A surface rich in lysine, arginine and amide side chains poses a chemical problem: a binder must displace water from groups that are well solvated, with only a few nonpolar side chains to grip. Such a site, comprising an N-terminal arm and a nearby helical face, is presented by a homeobox-leucine zipper protein from malvids. The binder is a nanobody (VHH). All structures here are predicted, and every outcome is computed from their interfaces rather than measured.

Target sequence: MEKKKRLTSEQLDSLESSFQEEIKLDPDRKMKLARELGLQPRQVAVWFQNRRARWKAKQLERLYDSLKLEFDAVSREKQKLQDEVS

Starting nanobody: QVQLVESGGGLAKPGGSLRLSCVATGTIFGLNIMGWYRQAPGKDRELVAEIDSYGDTNYADSVKGRFTISRDDAKNAVYLQMSDLKSEDTAVYYCNIFSLDPSRPGGTLYDYWGQGTRVTVSS

Modelled complex:
Amino acid sequence: MEKKKRLTSEQLDSLESSFQEEIKLDPDRKMKLARELGLQPRQVAVWFQNRRARWKAKQLERLYDSLKLEFDAVSREKQKLQDEVS
Amino acid sequence: QVQLVESGGGLAKPGGSLRLSCVATGTIFGLNIMGWYRQAPGKDRELVAEIDSYGDTNYADSVKGRFTISRDDAKNAVYLQMSDLKSEDTAVYYCNIFSLDPSRPGGTLYDYWGQGTRVTVSS
Repeated sequence: MEKKKRLTSEQLDSLESSFQEEIKLDPDRKMKLARELGLQPRQVAVWFQNRRARWKAKQLERLYDSLKLEFDAVSREKQKLQDEVS
Repeated sequence: QVQLVESGGGLAKPGGSLRLSCVATGTIFGLNIMGWYRQAPGKDRELVAEIDSYGDTNYADSVKGRFTISRDDAKNAVYLQMSDLKSEDTAVYYCNIFSLDPSRPGGTLYDYWGQGTRVTVSS
């Protein structure tokens, strides 16, 4: 059996603003947000779980992009040195 | 369509053990909270144990030290190891998976329930 519910745009905006202030969700903050937004604590918890996962994926993407830039720079310097030897 | 299939229920003697299993079929979006709830005749459904995607657990006081929840994400499964069973543990046990699809325009919550597996503890 499955039940499906959508968070309102007001709830989503408030959750996103709260996440931008602090990505970690301690129990007291979870309970406070649940009360303020008219949500169950587990609804706040599962939202933060998924938002932090998306945040972490973005951090990993940034690290990959930085490494790729460094690799490309090293590759150009290697080619330059190879050309000078010839 | 997601379906939750519980197994492992049955008859036990006081002090005995049972292991409940729940396997989900279909696609579950996002990270989730898996749990076990129970309902004894004439009582409301109550949380027994839950475990989030990070492995953090929460137990009802009445089962602490006796029950252990675990999950296997590769199998989409959640388990409840019940030890030192008591007559008060007699109930129908329900598997629950609570998830969120965080896609834009996002925020859809999914609350999946199994059909229940009966646990009876008697001498």

Numbering is sequential along each chain, without an antibody scheme. At the outset, CDR1 and CDR2 gather around target Gln49, while CDR3 covers target Val46 and pairs backbone to backbone with the arm. All replacements are in the binder, and each mutant is compared with its parent, the best design up to that point.

L31T replaces a CDR1 leucine that packs against target Gln49 and Asn50 and hydrogen-bonds to Asn50 through its backbone. The mutant is predicted to bind more weakly and is set aside. Threonine still touches Gln49 and hydrogen-bonds to both the side chain and backbone of Asn50, but no longer packs against it. These exposed polar bonds probably fail to repay the loss of leucine's broader nonpolar surface.

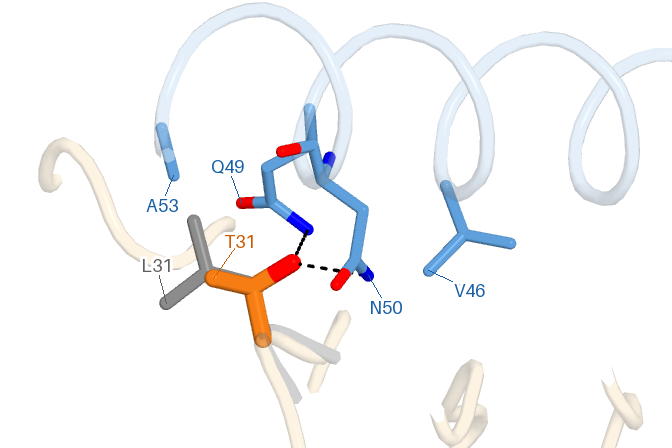
L31T beside target Gln49 and Asn50, with the old side chain in gray, the new one in orange and target residues in blue. Throughout, dashed lines are the polar contacts of just the one model drawn; the description keeps to bonds found in a majority of the models.

L31Y changes the same leucine, together with G30P at a glycine that only grazes target Asn50. Predicted affinity is essentially unchanged, so the parent stays. Tyr31 preserves the leucine's contacts and extends to target Ala53, while Pro30 makes no lasting contact. A ring evidently fits here, though the pair brings no net benefit.

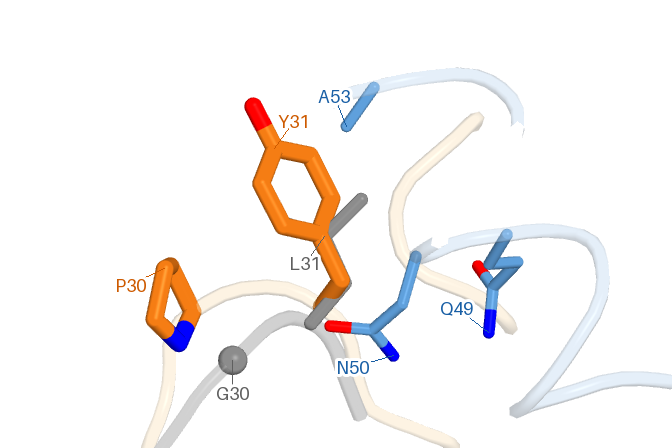
L31Y and G30P with target Gln49, Asn50 and Ala53.

In CDR3, G106F and T108V replace a glycine that brushes target Leu12 and a threonine lying against target Lys4. This mutant is expected to be a stronger binder and becomes the parent. Phe106 packs against target Trp47, Arg51 and Arg54, Val108 keeps the Lys4 contact, and the backbone of binder Pro102 gains a hydrogen bond to Arg54. An aromatic ring suits both an indole and flat, cationic guanidinium groups, although this mutant alone cannot apportion the credit.

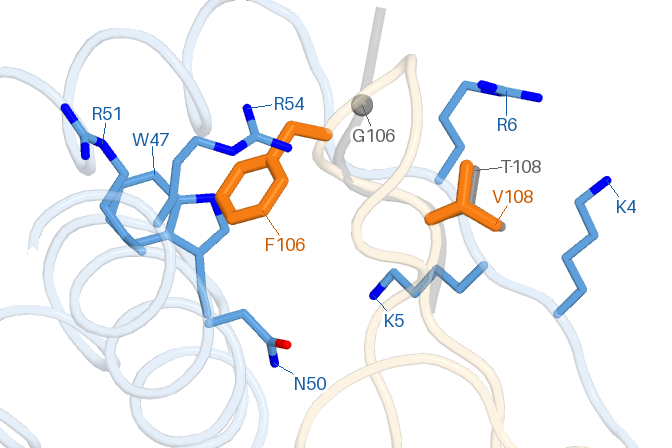
G106F and T108V with target Lys4, Trp47, Arg51 and Arg54.

L31S and P102S put serine in place of the leucine on target Gln49 and the proline whose backbone bonds to target Arg54. The combination is computed to be strongly unfavorable and is dropped. No reliable binding arrangement emerges, so new contacts cannot be assigned. Lost packing in CDR1 and a more flexible CDR3 could both contribute.

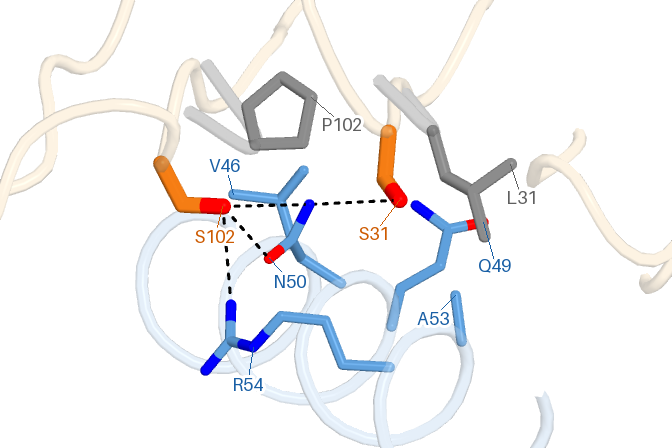
L31S and P102S with target Gln49, Asn50 and Arg54.

L31F revisits that leucine, accompanied by Y54N at a CDR2 tyrosine that packs against target Gln49 and hydrogen-bonds to its backbone. Together they are expected to reduce affinity, and neither is kept. Phe31 covers target Gln49, Asn50 and Ala53, but Asn54 hardly reaches Gln49. Binder Asn32 and Ser53 also lose their backbone hydrogen bonds to Gln49, and binder Ile33 leaves target Arg42. The pair seems to loosen the hold around Gln49, with neither replacement isolated as the cause.

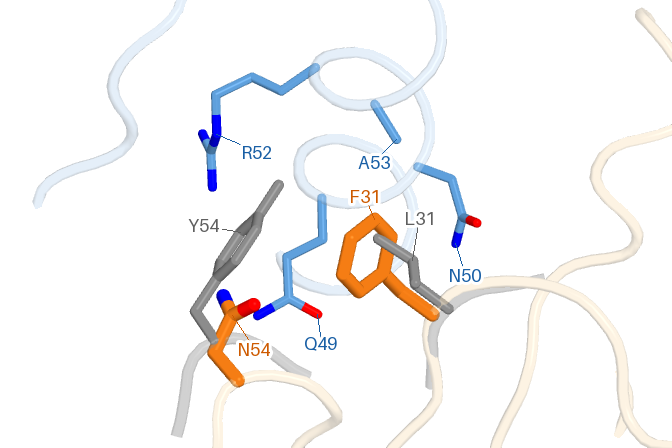
L31F and Y54N with target Gln49, Asn50, Arg52 and Ala53.

F106I exchanges the ring lying on target Trp47, Arg51 and Arg54 for a branched aliphatic group. Weaker binding is predicted, and phenylalanine is retained. Ile106 packs against target Leu12 instead, and the bond from binder Pro102 to Arg54 disappears. Hydrophobicity alone appears insufficient, which points to the reach and flat face of the ring.

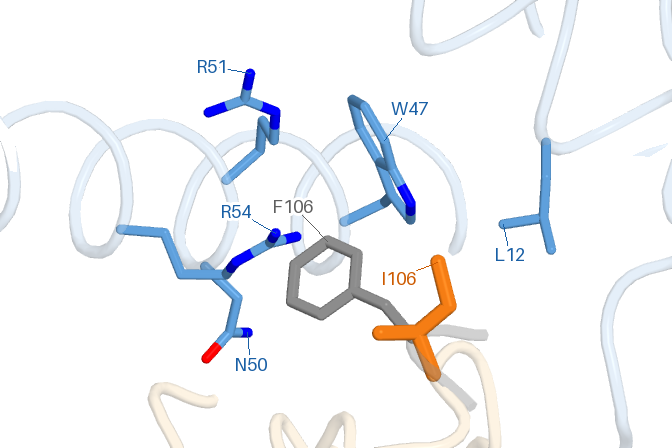
F106I with target Leu12, Trp47, Arg51 and Arg54.

D52K, L109R and D111Y are introduced together. Binder Asp52 rests on target Gln49; Leu109 packs against target Leu7 and Gln43; and Asp111 forms a salt bridge with target Arg42. The latter two also pair with the backbone of the arm. The mutant is expected to be a far weaker binder and is discarded. It has no dependable modelled pose, but removing two acids and adding two bases plausibly creates repulsion from this basic site.

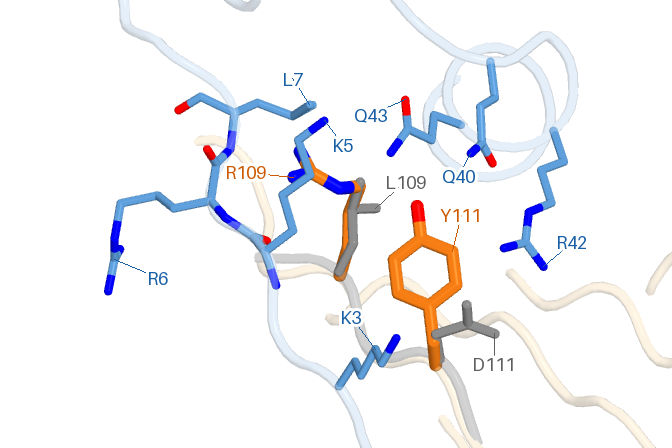
L109R and D111Y, overlaid on the parent's pose, with target Lys5, Leu7, Arg42 and Gln43.

S99V alters a serine at the fringe of target Val46, while F106T removes the ring from target Trp47, Arg51 and Arg54. The pair is computed to be unfavorable, leaving the parent in place. Val99 remains peripheral, and Thr106 only skims target Arg6 and Leu12. Binder Ile33 gains contact with target Ala45, but binder Leu31 and Pro102 lose their backbone hydrogen bonds. Given the isoleucine result, the missing ring is the likelier cause.

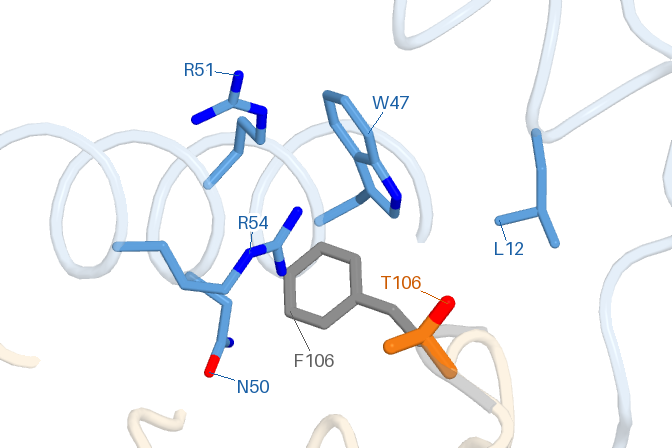
F106T with target Leu12, Trp47, Arg51 and Arg54.

R104P replaces a CDR3 arginine that has no persistent contact with the target. It is expected to enhance affinity and is carried into the new parent. Pro104 makes no stable contact either, and binder Pro102 loses its bond to target Arg54, so contacts do not explain the gain. Proline may restrain the loop in a useful shape, or removing a positive charge may ease the approach to a basic surface.

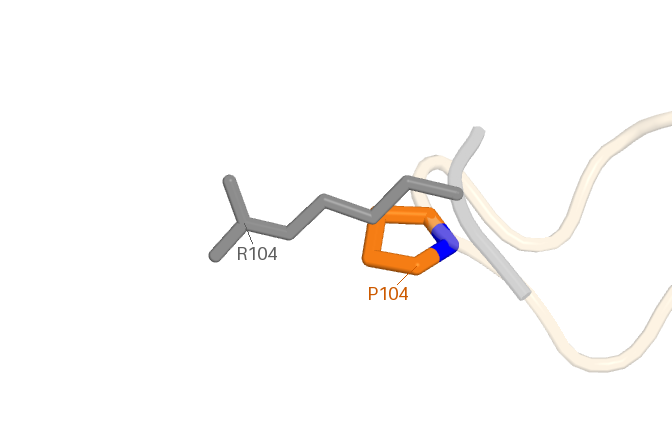
R104P, with no target residue close enough to be drawn.

F106G restores the original glycine where, in this parent, phenylalanine packs against target Arg54 and hydrogen-bonds through its backbone to target Trp47. The mutant is predicted to bind more weakly and is not adopted. Gly106 loses both interactions and merely brushes target Arg6 and Leu12. Because Val108 is still present, this reversion isolates a contribution from Phe106.

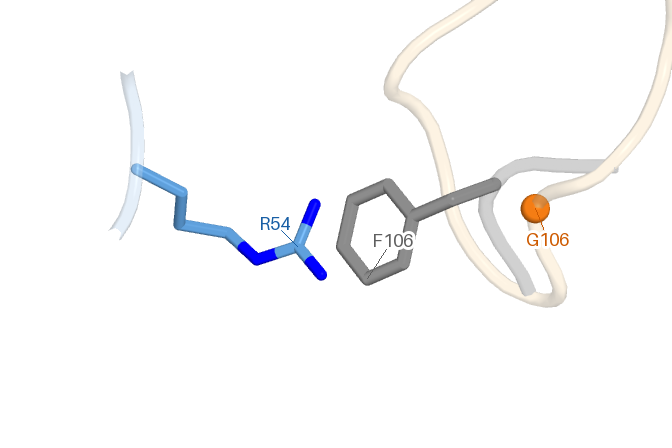
F106G with target Arg54.

N96R acts at the base of CDR3, where asparagine hydrogen-bonds to target Arg42. The replacement is expected to reduce affinity, and asparagine stays. Arg96 packs against Arg42, bringing like charges together, and the salt bridge from binder Asp111 is lost. New contacts, from binder Tyr37 to Arg42 and from binder Leu109 to target Lys5, apparently cannot offset the electrostatic cost.

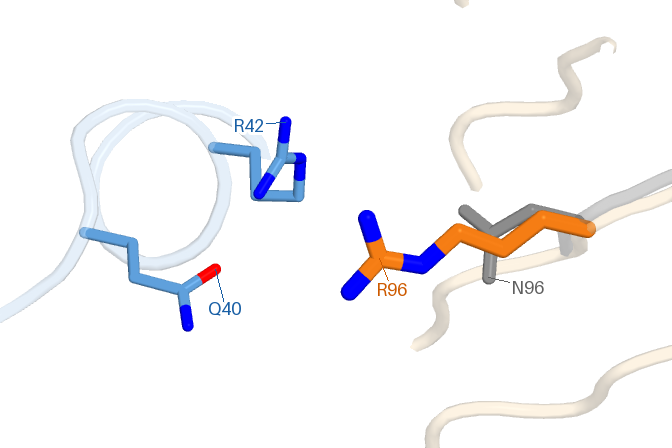
N96R with target Gln40 and Arg42.

G30E, F98I and L109M change the glycine grazing target Asn50, a phenylalanine covering target Arg42, Gln43 and Val46, and the leucine on target Leu7 and Gln43. The resulting mutant is predicted to bind more tightly and takes over as parent. Ile98 keeps the ring's partners, Met109 adds Val46 while preserving backbone pairing with target Lys5, and Glu30 has no consistent contact. Binder Glu50 gains a salt bridge with target Lys30, and binder Trp113 settles against Arg42. Meanwhile, binder Leu31 and Asp52 withdraw from target Gln49, and Leu31 loses its hydrogen bond to Asn50. Repacking or the added negative charge may be responsible, but no replacement can be credited alone.

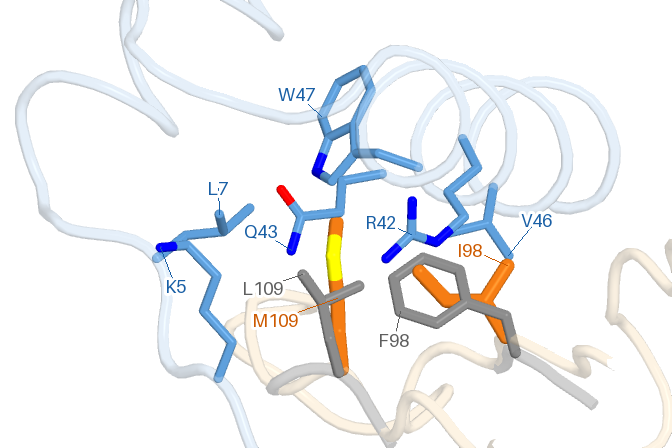
L109M and F98I with target Leu7, Arg42, Gln43 and Val46.

S53A, S99Q and Y110T involve a serine whose backbone bonds to target Gln49, the serine bordering target Val46, and a tyrosine lying on target Lys4. The computed effect is neutral, and the parent is retained. Ala53 keeps the backbone bond, Gln99 stays marginal, and Thr110 contacts target Glu2 and Lys4. Binder Leu31 regains its bond to target Asn50, while binder Leu100 slips off Val46. The three original side chains appear dispensable.

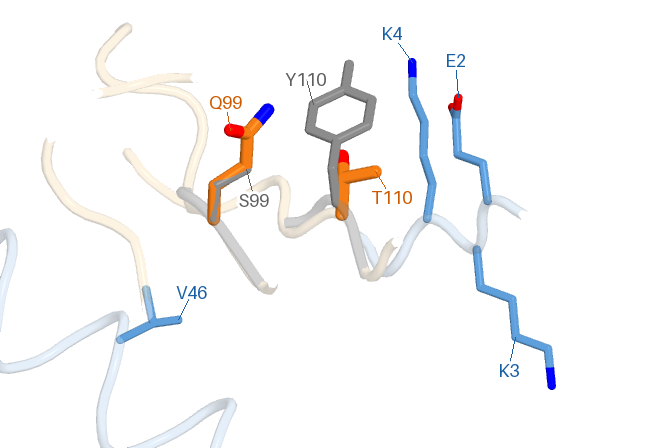
Y110T and S99Q with target Glu2, Lys4 and Val46.

Y54N and Y112P remove tyrosines that pack against target Gln49 and Glu2, respectively. The mutant is expected to bind about as well as the parent, which it does not displace. Asn54 scarcely touches Gln49, and Pro112 only grazes target Lys3. Binder Trp113 loses its backbone pairing with target Met1, and binder Leu100 its contact with target Val46. The tip of the arm and the Tyr54 ring probably contribute little in this background.

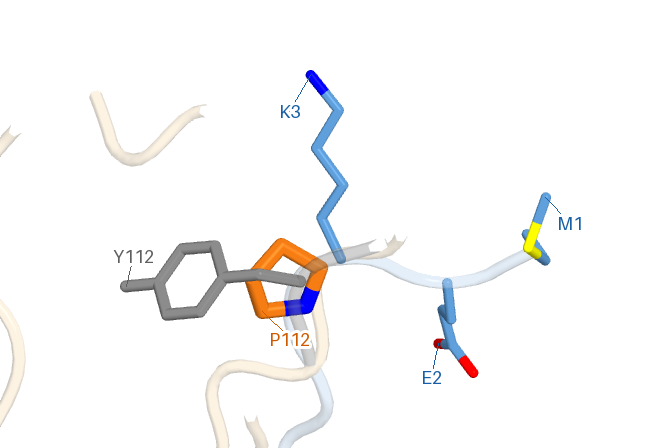
Y112P with target Met1, Glu2 and Lys3.

N96E, M109Q and D111M replace an asparagine now barely reaching target Arg42, the methionine on target Leu7, Gln43 and Val46, and the aspartate bridging to Arg42. No appreciable change in affinity is predicted, so the parent stands. Glu96 takes over the salt bridge, and Gln109 keeps the packing while adding hydrogen bonds to Gln43. Met111 lies on target Lys5 and Gln43, and binder Trp113 shifts from Arg42 to the tip of the arm. Backbone pairing at both 109 and 111 survives. The acid serving Arg42 can apparently come from either 96 or 111.

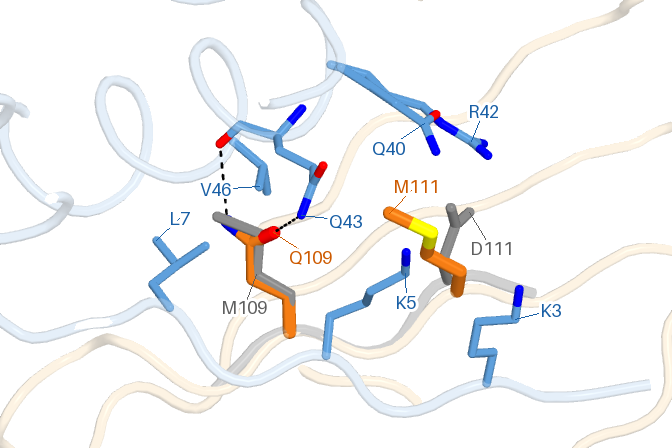
M109Q and D111M with target Lys5, Leu7, Arg42 and Gln43.

N96D and S99L alter the marginal neighbors of target Arg42 and Val46, while L100R replaces a leucine packed against target Val46, Trp47 and Asn50. This set is expected to reduce affinity greatly and is rejected. Asp96 forms a salt bridge with Arg42, Leu99 remains peripheral, and binder Asp52 returns to target Gln49. Arg100 keeps the packing and hydrogen-bonds to Asn50, but its charge lies near target Arg54, and binder Phe106 loses its bond to Trp47. Since an acid at 96 was tolerated in another combination, Arg100 is the leading suspect.

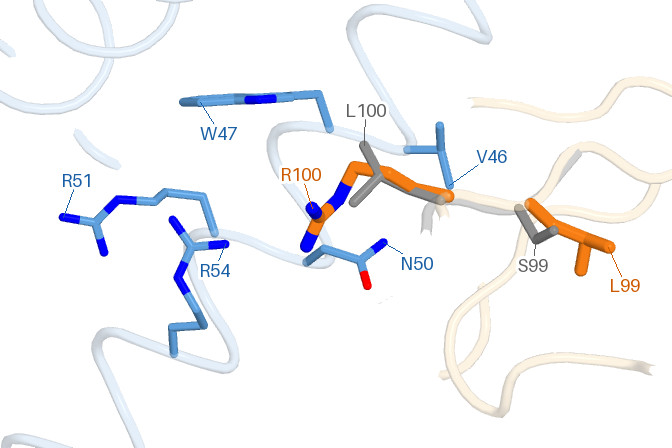
L100R and S99L with target Val46, Trp47, Asn50 and Arg54.

I98L and M109L place leucines where isoleucine covers target Arg42, Gln43 and Val46 and methionine covers target Leu7, Gln43 and Val46. Predicted binding is about level with that of the parent, which is kept. Leu98 has the same partners, and Leu109 trades Val46 for target Lys5. The salt bridge from binder Glu50 and the packing of binder Trp113 on Arg42 lapse, while binder Asn96 bonds to Arg42 again and binder Asp111 packs on target Lys3. Similarly sized nonpolar groups seem interchangeable here.

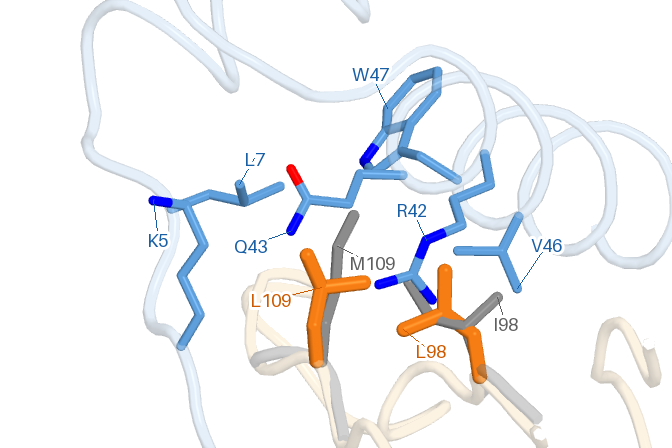
M109L and I98L with target Lys5, Leu7, Gln43 and Val46.

M109D and D111N change that methionine and the aspartate bridging to target Arg42, whose backbones pair with target Lys5 and Lys3, respectively. The mutant is predicted to bind much more weakly and is not taken forward. Both pairings are lost: Asp109 only skims target Lys4 and Val46, and Asn111 offers Arg42 a neutral hydrogen bond. A short, charged side chain probably cannot occupy the space between target Leu7 and Val46, and no replacement acid restores the salt bridge.

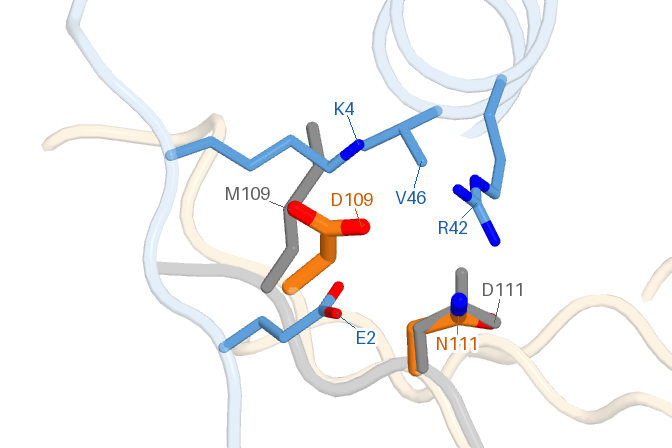
M109D and D111N, with the parent overlaid on the mutant's pose, beside target Lys4, Arg42 and Val46.

The best design overall carries G30E, F98I, R104P, G106F, T108V and L109M. It has a confidently modelled interface and is expected to be a far stronger binder than the starting nanobody.

Final nanobody: QVQLVESGGGLAKPGGSLRLSCVATGTIFELNIMGWYRQAPGKDRELVAEIDSYGDTNYADSVKGRFTISRDDAKNAVYLQMSDLKSEDTAVYYCNIISLDPSPPFGVMYDYWGQGTRVTVSS

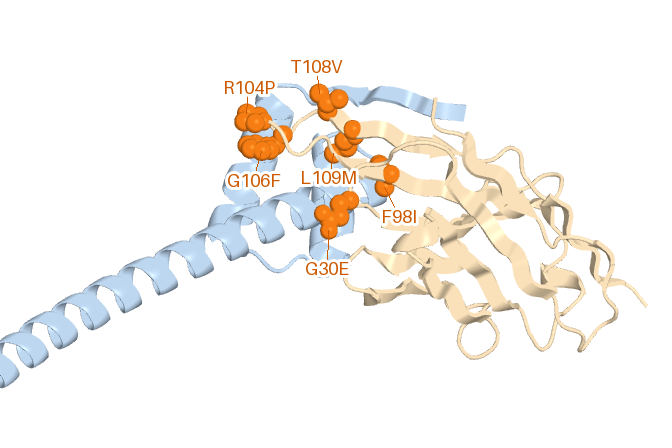
The final complex, with the target in pale blue, the binder in pale orange and side chains that differ from the start as orange spheres.

Against this target, the predictions favor a CDR3 whose backbone pairs with the arm through positions 107, 109 and 111, while its side chains cover the helical face. They favor phenylalanine at 106, beside target Trp47 and Arg54, over isoleucine, threonine or glycine, and proline over arginine at the noncontacting position 104. Nonpolar side chains suit 98 and 100 around target Val46, and 109 accepts a sufficiently long, uncharged one: methionine, leucine or glutamine. Target Arg42 is best met by an acid, at 111 or alternatively 96. In CDR1, position 31 appears to prefer bulk against target Asn50, whereas the side chains at 53, 99, 110 and 112 look permissive. The predictions disfavor small polar residues at 31 and added positive charge near target Arg42 or Arg54. Combinations that put either charge at 109 while removing the acid at 111 are also best avoided.